# Mutating a nanobody against SirA

The target is SirA, the sporulation inhibitor of replication protein, from Coprobacillaceae.

Target sequence: MKYVIYRYRDELSNLIHKYPCVIDVFRSIKPDNVYHERQLQQIFADNENINNLIYQNLSLRKGYKRSGNKHYFINELTNEKICCIVNHYYITILSKDKYNIFFDILYQISQSYVIMSKQV

Starting nanobody, numbered sequentially along the chain: QVQLVETGGGLVQPGGSLRLSCTASGFTSSILYMTWYRQAPGKQRELVAVILFLFNLSNYTDSVRGRFTISRDNTKNMVYLQMNSLKPEDTAVYYCNVGSSRSWGQGTQVTVSS

Predicted structure:
């Protein structure tokens, strides 16, 4: 499965958490829509420090590897590879499901992460 | 730097209508969304409506859904709030806001009273 994850800017997080009806409006915004990156920047936070935060959490773990903005973790039972790709305004996780170490780390970093698409 | 000017408030009887206008200026990029809030005496400011300019997607808090309509002028950075079937509990100062701006205008008073 391919998960595409965005993080709302801090300014919006309080609005969305206080007024759930607001999130429905913003969930229609997707990376492959007609929107320019500058318009998306008003809604979503960048991932400037996220690569380093992932590395700090996982650098000593057996089965973890990093190549630039790509992070890999090998499932010891299945040898299945979990991949996390940190793009400037979104994160892609390639995994069997959302119950994995990369999702755990992202939710520790912020409660504003949302899965915007899911692809088999 | 962002300046917000709200107009169109006034005194109206229950069941009446008002149309509020909001003009935003002093921004350097396209506005993606605007909101209306209101603040009644002794209460915190609360959301009324939100509009995303692209595709004119909008939503409302439950207390005004079906009575209020948020809209915009497609050629301007202006937003309107059409308020129908007004009730005394709609009495408040109404504020617009643009994006995540921390600046507020003076607001416009809406009073619903017989």
């Amino acid at each position: 499965m391919k998960y595409v994850i965005y993080r709302y800017r801090d300014e919006l997080s309080n609005l969305i958490h206080k007024y759930p009806c607001v999130i429905d409006v913003f969930r229609s915004i997707k990376p492959d829509n007609v929107y320019h990156e500058r318009q998306l920047q008003q809604i979503f936070a960048d991932n400037e420090n996220i690569n380093n935060l992932i590395y700090q959490n996982l650098s000593l773990r057996k089965g973890y590897k990093r190549s630039g903005n790509k992070h890999y973790f090998i499932n010891e039972l299945t040898n299945e590879k979990i991949c996390c790709i940190v793009n400037h305004y979104y994160i892609t996780i390639l995994s069997k499901d959302k119950y994995n170490i990369f999702f755990d780390i992202l939710y520790q970093i912020s409660q504003s992460y949302v899965i915007m698409s899911k692809q088999v | 730097q962002v300046q917000l000017v709200e107009t169109g408030g006034g005194l109206v009887q229950p069941g009446g209508s008002l149309r509020l206008s909001c003009t935003a200026s002093g921004f350097t990029s396209s506005i993606l969304y605007m909101t209306w809030y209101r603040q009644a005496p002794g209460k915190q400011r609360e959301l009324v409506a939100v509009i995303l300019f692209l595709f004119n997607l909008s939503n409302y808090t439950d207390s005004v859904r079906g009575r209020f309509t948020i809209s915009r002028d497609n050629t301007k950075n202006m937003v309107y709030l059409q308020m129908n079937s007004l009730k005394p509990e709609d009495t408040a100062v109404y504020y617009c806001n643009v994006g995540s701006s921390r600046s507020w205008g003076q607001g416009t008073q809406v009073t619903v009273s017989s």

Every structure and outcome here is a computed prediction, with no experimental confirmation.

## Ser29Leu + Leu54Gly

The binder's Ser29, in CDR1, grazes the target's Gln42, while Leu54 in CDR2 has no lasting contact. Are these mutations worth keeping for binding?

Yes, predicted binding improves, and this mutant becomes the working design. Leu29 rests against SirA's Arg38, and Gly54 brushes its Tyr35. Leucine may suit arginine's hydrocarbon stem, or shedding an idle side chain may help.

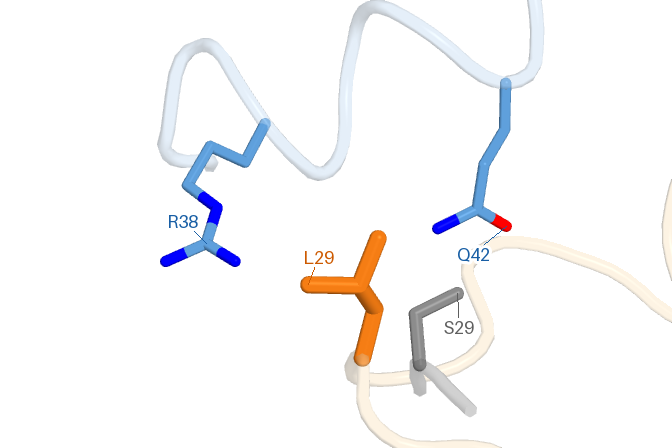
Ser29Leu near Arg38 and Gln42, with the old side chain gray, the new one orange and target residues blue. In every panel, a dashed line is a polar contact in that particular model; a bond that most other predictions lack is treated as absent in the text.

## Leu32Val + Leu52Trp + Asn59Leu

In CDR1, Leu32 meets SirA's Tyr35, Gln39, Gln42 and Ile43. In CDR2, Leu52 covers the target's Val25, Phe26 and Ile29, and Asn59 hydrogen-bonds to its Cys21 backbone and Asp24. Would these mutations disrupt binding?

Yes, severely, in the prediction, and no reliable complex emerges. Tryptophan may crowd the hydrophobic patch, and leucine cannot make asparagine's side-chain hydrogen bonds.

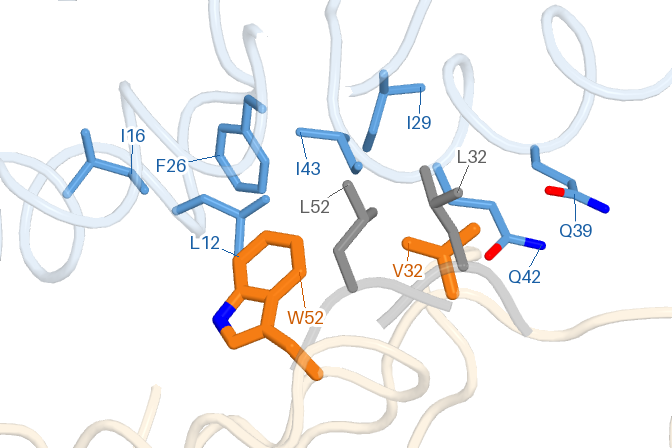
Leu32Val + Leu52Trp among target residues including Phe26, Ile29, Gln42 and Ile43.

## Leu29Phe + Leu57Trp

Leu29 lies against SirA's Arg38, and CDR2's Leu57 skims its Val25 and Ser28. How do aromatic replacements affect the favourability of binding?

Computed favourability falls sharply. The binder cannot be placed reliably, so excess bulk is only a guess at the cause.

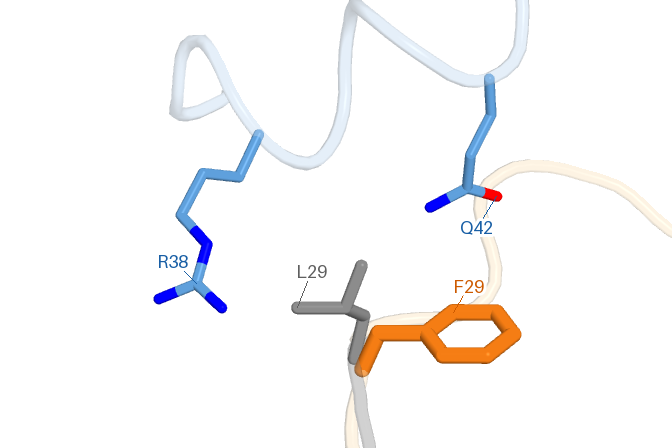
Leu29Phe near the target's Arg38 and Gln42, with the mutant laid onto the earlier design's pose.

## Leu32Phe + Val50Arg + Leu57Met

Leu32 sits by SirA's Gln42 and Ile43, CDR2's Val50 touches its Val25 and Phe26, and Leu57 remains peripheral. What happens to binding strength?

Predicted strength drops steeply, leaving no trustworthy arrangement. Pressing a charged arginine into a hydrophobic patch is a plausible cost, though the other mutations may contribute.

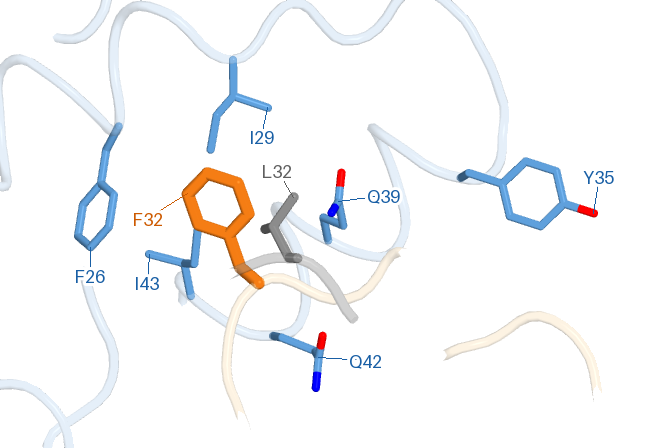
Leu32Phe among target residues including Tyr35, Gln39, Gln42 and Ile43.

## Tyr33Gln + Leu52Met + Ser100Ala

CDR1's Tyr33 contacts SirA's Phe26 and Ile43, Leu52 shares that Phe26, and CDR3's Ser100 meets the target's Glu11. Does this mutant lose affinity?

Yes, much of its predicted affinity, and its position becomes uncertain. Polar glutamine is probably a poor substitute for a ring between hydrophobic residues.

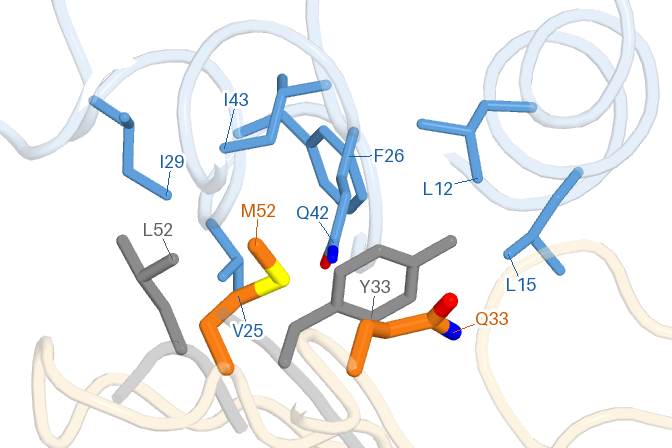
Leu52Met + Tyr33Gln near target residues including Val25, Phe26, Ile29 and Ile43.

## Leu32Ala + Tyr33Phe + Phe55Asn

Leu32 and Tyr33 both touch SirA's Ile43, while CDR2's Phe55 leans on its Tyr35 and makes a backbone hydrogen bond there. Would these mutations be worth adopting?

Yes, modelled binding improves, making this the working design. Ala32 gives up the target's Tyr35 but keeps Gln39, Ile43 and a backbone hydrogen bond with Gln42. Phe33 adds SirA's Leu12 and Leu15, while Asn55 just reaches its Ser28. Trimming a side chain and a hydroxyl may let CDR1 settle better, although no mutation can be credited alone.

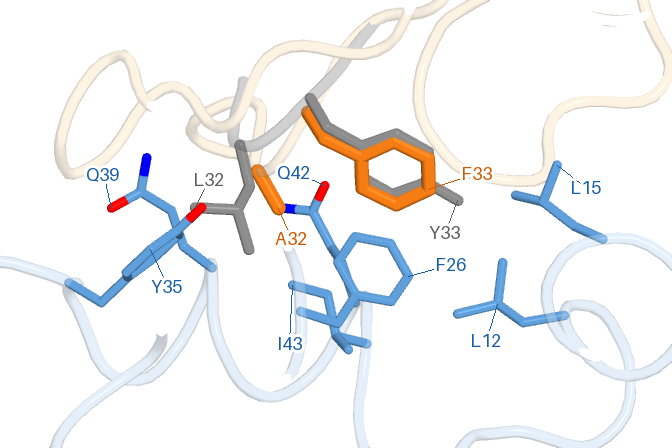
Leu32Ala + Tyr33Phe among target residues including Leu12, Leu15, Phe26 and Ile43.

## Leu57Phe + Ser58Tyr + Asn59Phe

All three CDR2 residues touch SirA's Val25, Ser58 only lightly, and Asn59 bonds to its Cys21 backbone. Would these rings disrupt binding?

Yes, predicted binding suffers badly, and the nanobody docks differently. Phe57 now meets the target's Gln42, Tyr58 grazes Gln39, and Phe59 lies against Ile29, His36 and Gln39. Added bulk and the lost hydrogen bond may make the original placement untenable.

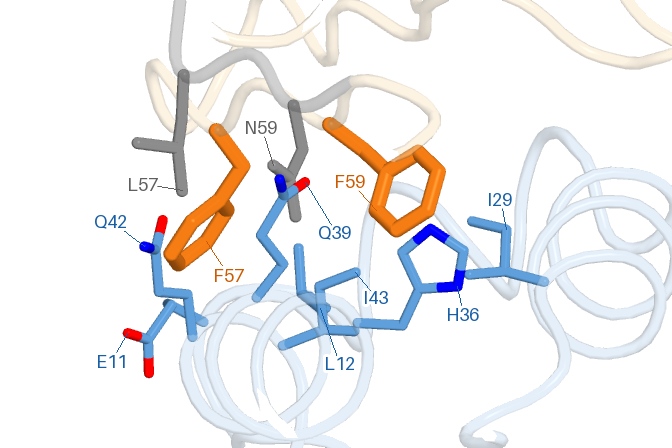
Asn59Phe + Leu57Phe near the target's Ile29, His36, Gln39 and Gln42, with the old binder laid onto the new pose.

## Asn59Trp + Ser100Lys

Asn59 holds SirA's Cys21 backbone, and Ser100 adjoins its Glu11 and Leu12. How does the favourability of binding respond?

It plunges in the calculation, with no dependable complex. Lysine might pair with glutamate, but any such benefit probably cannot offset replacing a small hydrogen-bonding amide with tryptophan.

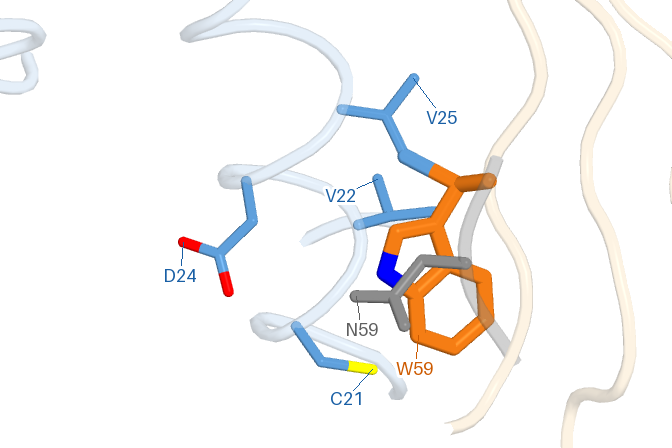
Asn59Trp beside the target's Cys21, Val22, Asp24 and Val25.

## Ile31Pro + Leu57Lys

CDR1's Ile31 makes a backbone hydrogen bond with SirA's Gln39, and Leu57 touches its Val25. What is the impact on binding strength?

Predicted strength is essentially unchanged, so the working design stands. Pro31 only skims the target's Gln39 and Gln42, while Lys57 contacts Val25 and Ser28. Lysine's stem may stand in for leucine while its charge stays in water.

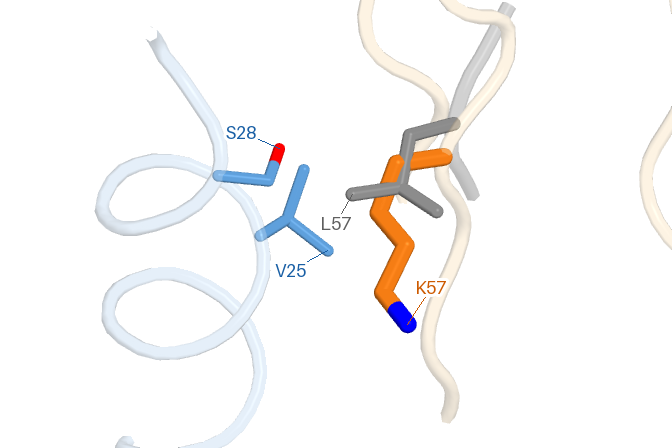
Leu57Lys beside the target's Val25 and Ser28.

## Leu29Ser + Ile31Pro + Ser100Leu

Leu29 meets SirA's Arg38, Ile31 bonds to its Gln39, and Ser100 borders its Glu11 and Leu12. Is affinity lost with this mutant?

No, predicted affinity is preserved, though without a gain the mutations are set aside. Each new residue keeps those partners, and Pro31 retains a backbone hydrogen bond. Either these positions are tolerant or the effects cancel.

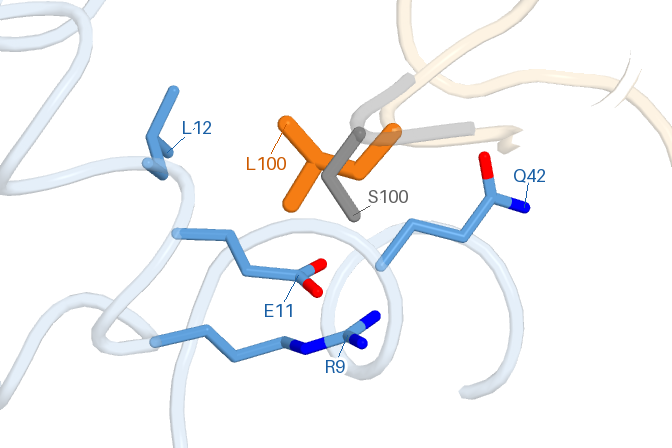
Ser100Leu near the target's Arg9, Glu11, Leu12 and Gln42.

## Ala32Ser + Leu52Glu + Gly54Tyr

Ala32 nestles against SirA's Gln39, Gln42 and Ile43. Leu52 spans its Val25, Phe26, Ile29 and Tyr35, while Gly54 lightly touches the Val34–Tyr35 loop. Are these mutations worth taking forward?

No, computed binding declines. Ser32 adds a hydrogen bond to the target's Gln42 and Tyr54 rests on Tyr35, but Glu52 loses Phe26 and Tyr35. Putting a carboxylate on a hydrophobic surface probably outweighs the new contacts.

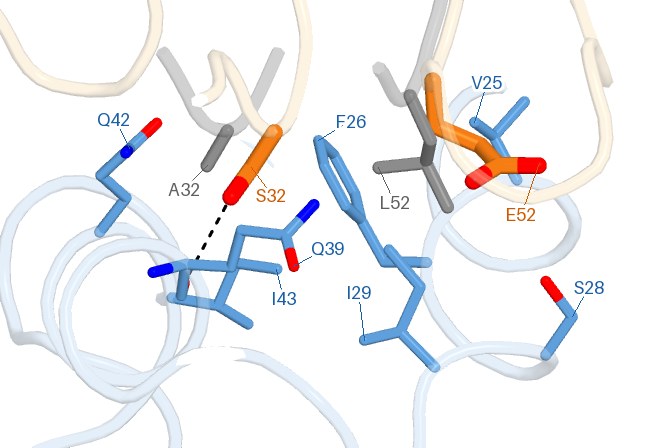
Ala32Ser + Leu52Glu among target residues including Val25, Phe26, Ile29 and Gln42.

## Phe33Pro + Asn59Tyr + Ser100Thr

Phe33 reaches SirA's Leu12, Leu15, Phe26 and Ile43, Asn59 bonds to its Cys21, and Ser100 sits by its Glu11. Would this combination disturb binding?

Yes, drastically, according to the prediction, which yields no convincing placement. The binder loses both a ring and a hydrogen-bonding amide, and either loss could be responsible.

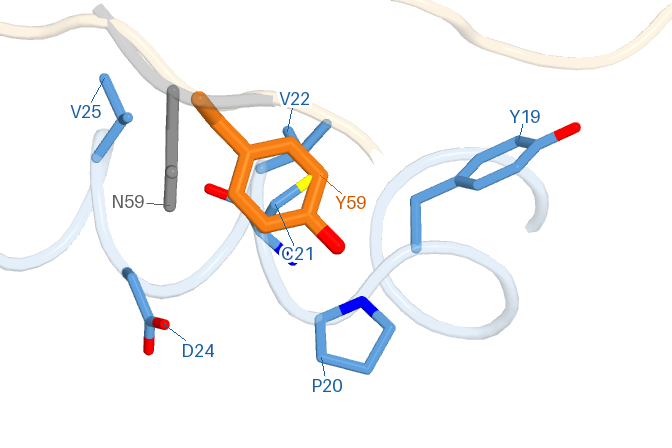
Asn59Tyr near the target's Cys21, Asp24 and Val25, with the mutant laid onto the earlier design's pose.

## Leu57Ala + Gly99Asn + Ser100Leu

Leu57 touches SirA's Val25. In CDR3, Gly99 has no consistent partner, and Ser100 meets the target's Glu11 and Leu12. Which way does the favourability of binding move?

It rises in the prediction, and this becomes the working design. Ala57 still reaches SirA's Val25, Asn99 gains a backbone hydrogen bond with Arg9 and contact with Gln42, and Leu100 extends to Leu15. The binder's Ser30 and Ala32 lose their backbone bonds with the target's Gln42. Fuller CDR3 contact may compensate, but Ser100Leu also appeared in a neutral mutant, so it cannot simply take the credit.

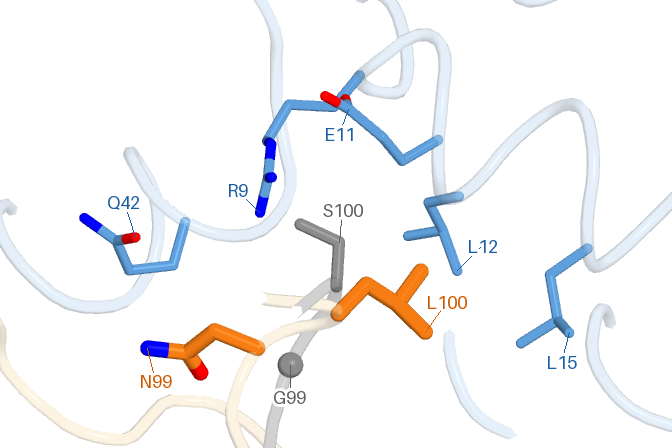
Ser100Leu + Gly99Asn near the target's Arg9, Glu11, Leu12, Leu15 and Gln42.

## Phe33Pro + Gly54Ser + Ser58Gln

Phe33 now rests on SirA's Phe26 and Ile43, while Gly54 brushes its Val34 and Tyr35, and Ser58 its Val25. What becomes of binding strength?

Predicted strength falls heavily, and no credible complex remains. Proline is the likeliest cause, since it removes the ring and constrains CDR1, whereas the other positions make only faint contact.

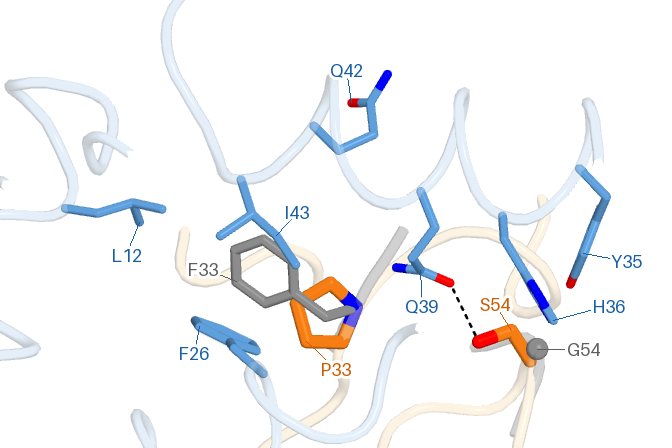
Phe33Pro + Gly54Ser near target residues including Phe26, Tyr35 and Ile43.

## Ala32Leu + Gly54Arg + Ala57Arg

These small residues face SirA's Gln39, Gln42 and Ile43 (Ala32), Val34 and Tyr35 (Gly54), and Val25 (Ala57). Does enlarging them cost affinity?

Yes, predicted affinity decreases. Leu32 gains the target's Tyr35 but loses Gln42 and Ile43, Arg54 lies against Val34 and Tyr35, and Arg57 trades Val25 for Ser28. The binder's unchanged Leu52 also loses the target's Phe26 and Tyr35, suggesting that the added bulk nudges the loops out of place.

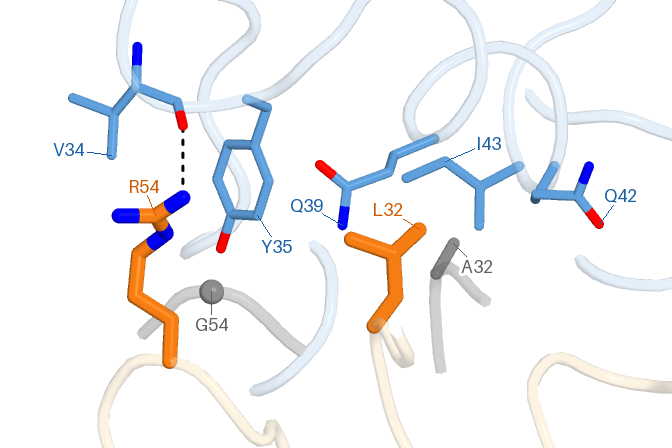
Ala32Leu + Gly54Arg near the target's Val34, Tyr35, Gln39, Gln42 and Ile43.

## Leu29Ile + Ala32Leu + Phe33Arg

Leu29 now just grazes SirA's Gln42, Ala32 sits closely against it, and Phe33 meets the target's Phe26 and Ile43. Would this CDR1 be worth keeping?

No, modelled binding is far weaker, with no reliable docking. Arginine probably brings an unpaired charge into the hydrophobic site that the ring occupied.

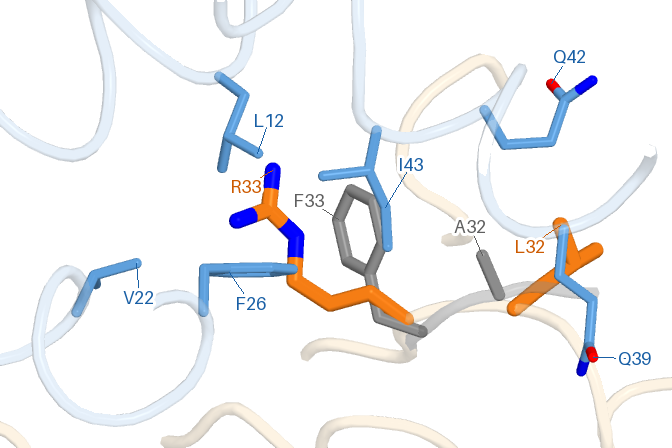
Phe33Arg + Ala32Leu near the target's Phe26, Gln42 and Ile43, with the mutant laid onto the earlier design's pose.

## Ala32His + Leu52Met + Asn55Met

Ala32 contacts SirA's Gln39, Gln42 and Ile43, Leu52 covers the patch around its Phe26, and Asn55 now hydrogen-bonds to its Ser28 and Tyr35. Would these mutations disrupt binding?

Yes, predicted binding is greatly weakened. His32 only brushes the target's glutamines, Met52 exchanges Val25 and Tyr35 for Ile43, and Met55 touches Ser28 and Ile29 without the hydrogen bonds. Poorer fit and lost polar contacts probably act together.

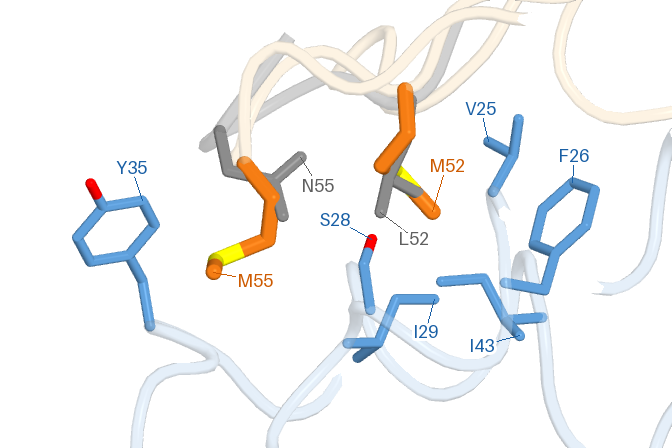
Leu52Met + Asn55Met among the target's Val25, Phe26, Ser28, Ile29, Tyr35 and Ile43.

## What does SirA want from a binder?

The best design carries Ser29Leu + Leu32Ala + Tyr33Phe + Leu54Gly + Phe55Asn + Leu57Ala + Gly99Asn + Ser100Leu. Its predicted binding is far better than the starting nanobody's, with moderate confidence in the interface.

Final sequence: QVQLVETGGGLVQPGGSLRLSCTASGFTLSIAFMTWYRQAPGKQRELVAVILFGNNASNYTDSVRGRFTISRDNTKNMVYLQMNSLKPEDTAVYYCNVNLSRSWGQGTQVTVSS

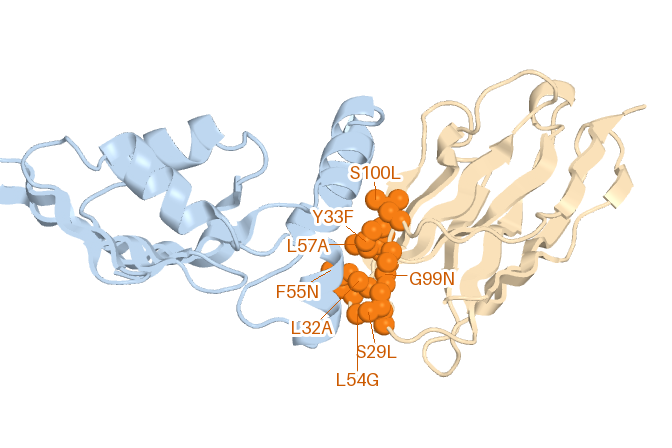
The final complex, with the target pale blue, the binder pale orange and side chains that differ from the start as orange spheres.

The predictions favour hydrophobic cover for SirA's Val25, Phe26, Ile29 and Ile43, supplied by the binder's Phe33, Val50 and Leu52, with a small Ala32 alongside. Around this core they favour Asn59 bonding to the target's Cys21 backbone, Asn55 to its Ser28 and Tyr35, Asn99 reaching its Arg9, and Leu100 against its Leu12 and Leu15. The framework's Leu47 and Thr61, never varied, contact SirA's Tyr19.

Binder positions 29 and 31 appear more forgiving, and 54 and 57 do well with small residues, although 57 tolerates lysine. Because mutations always came in groups, these preferences are inferences. The predictions disfavour charge at binder positions 33, 50 and 52, losing the ring at 33, replacing Asn59 with a hydrophobic or aromatic residue, and crowding CDR2 with large side chains.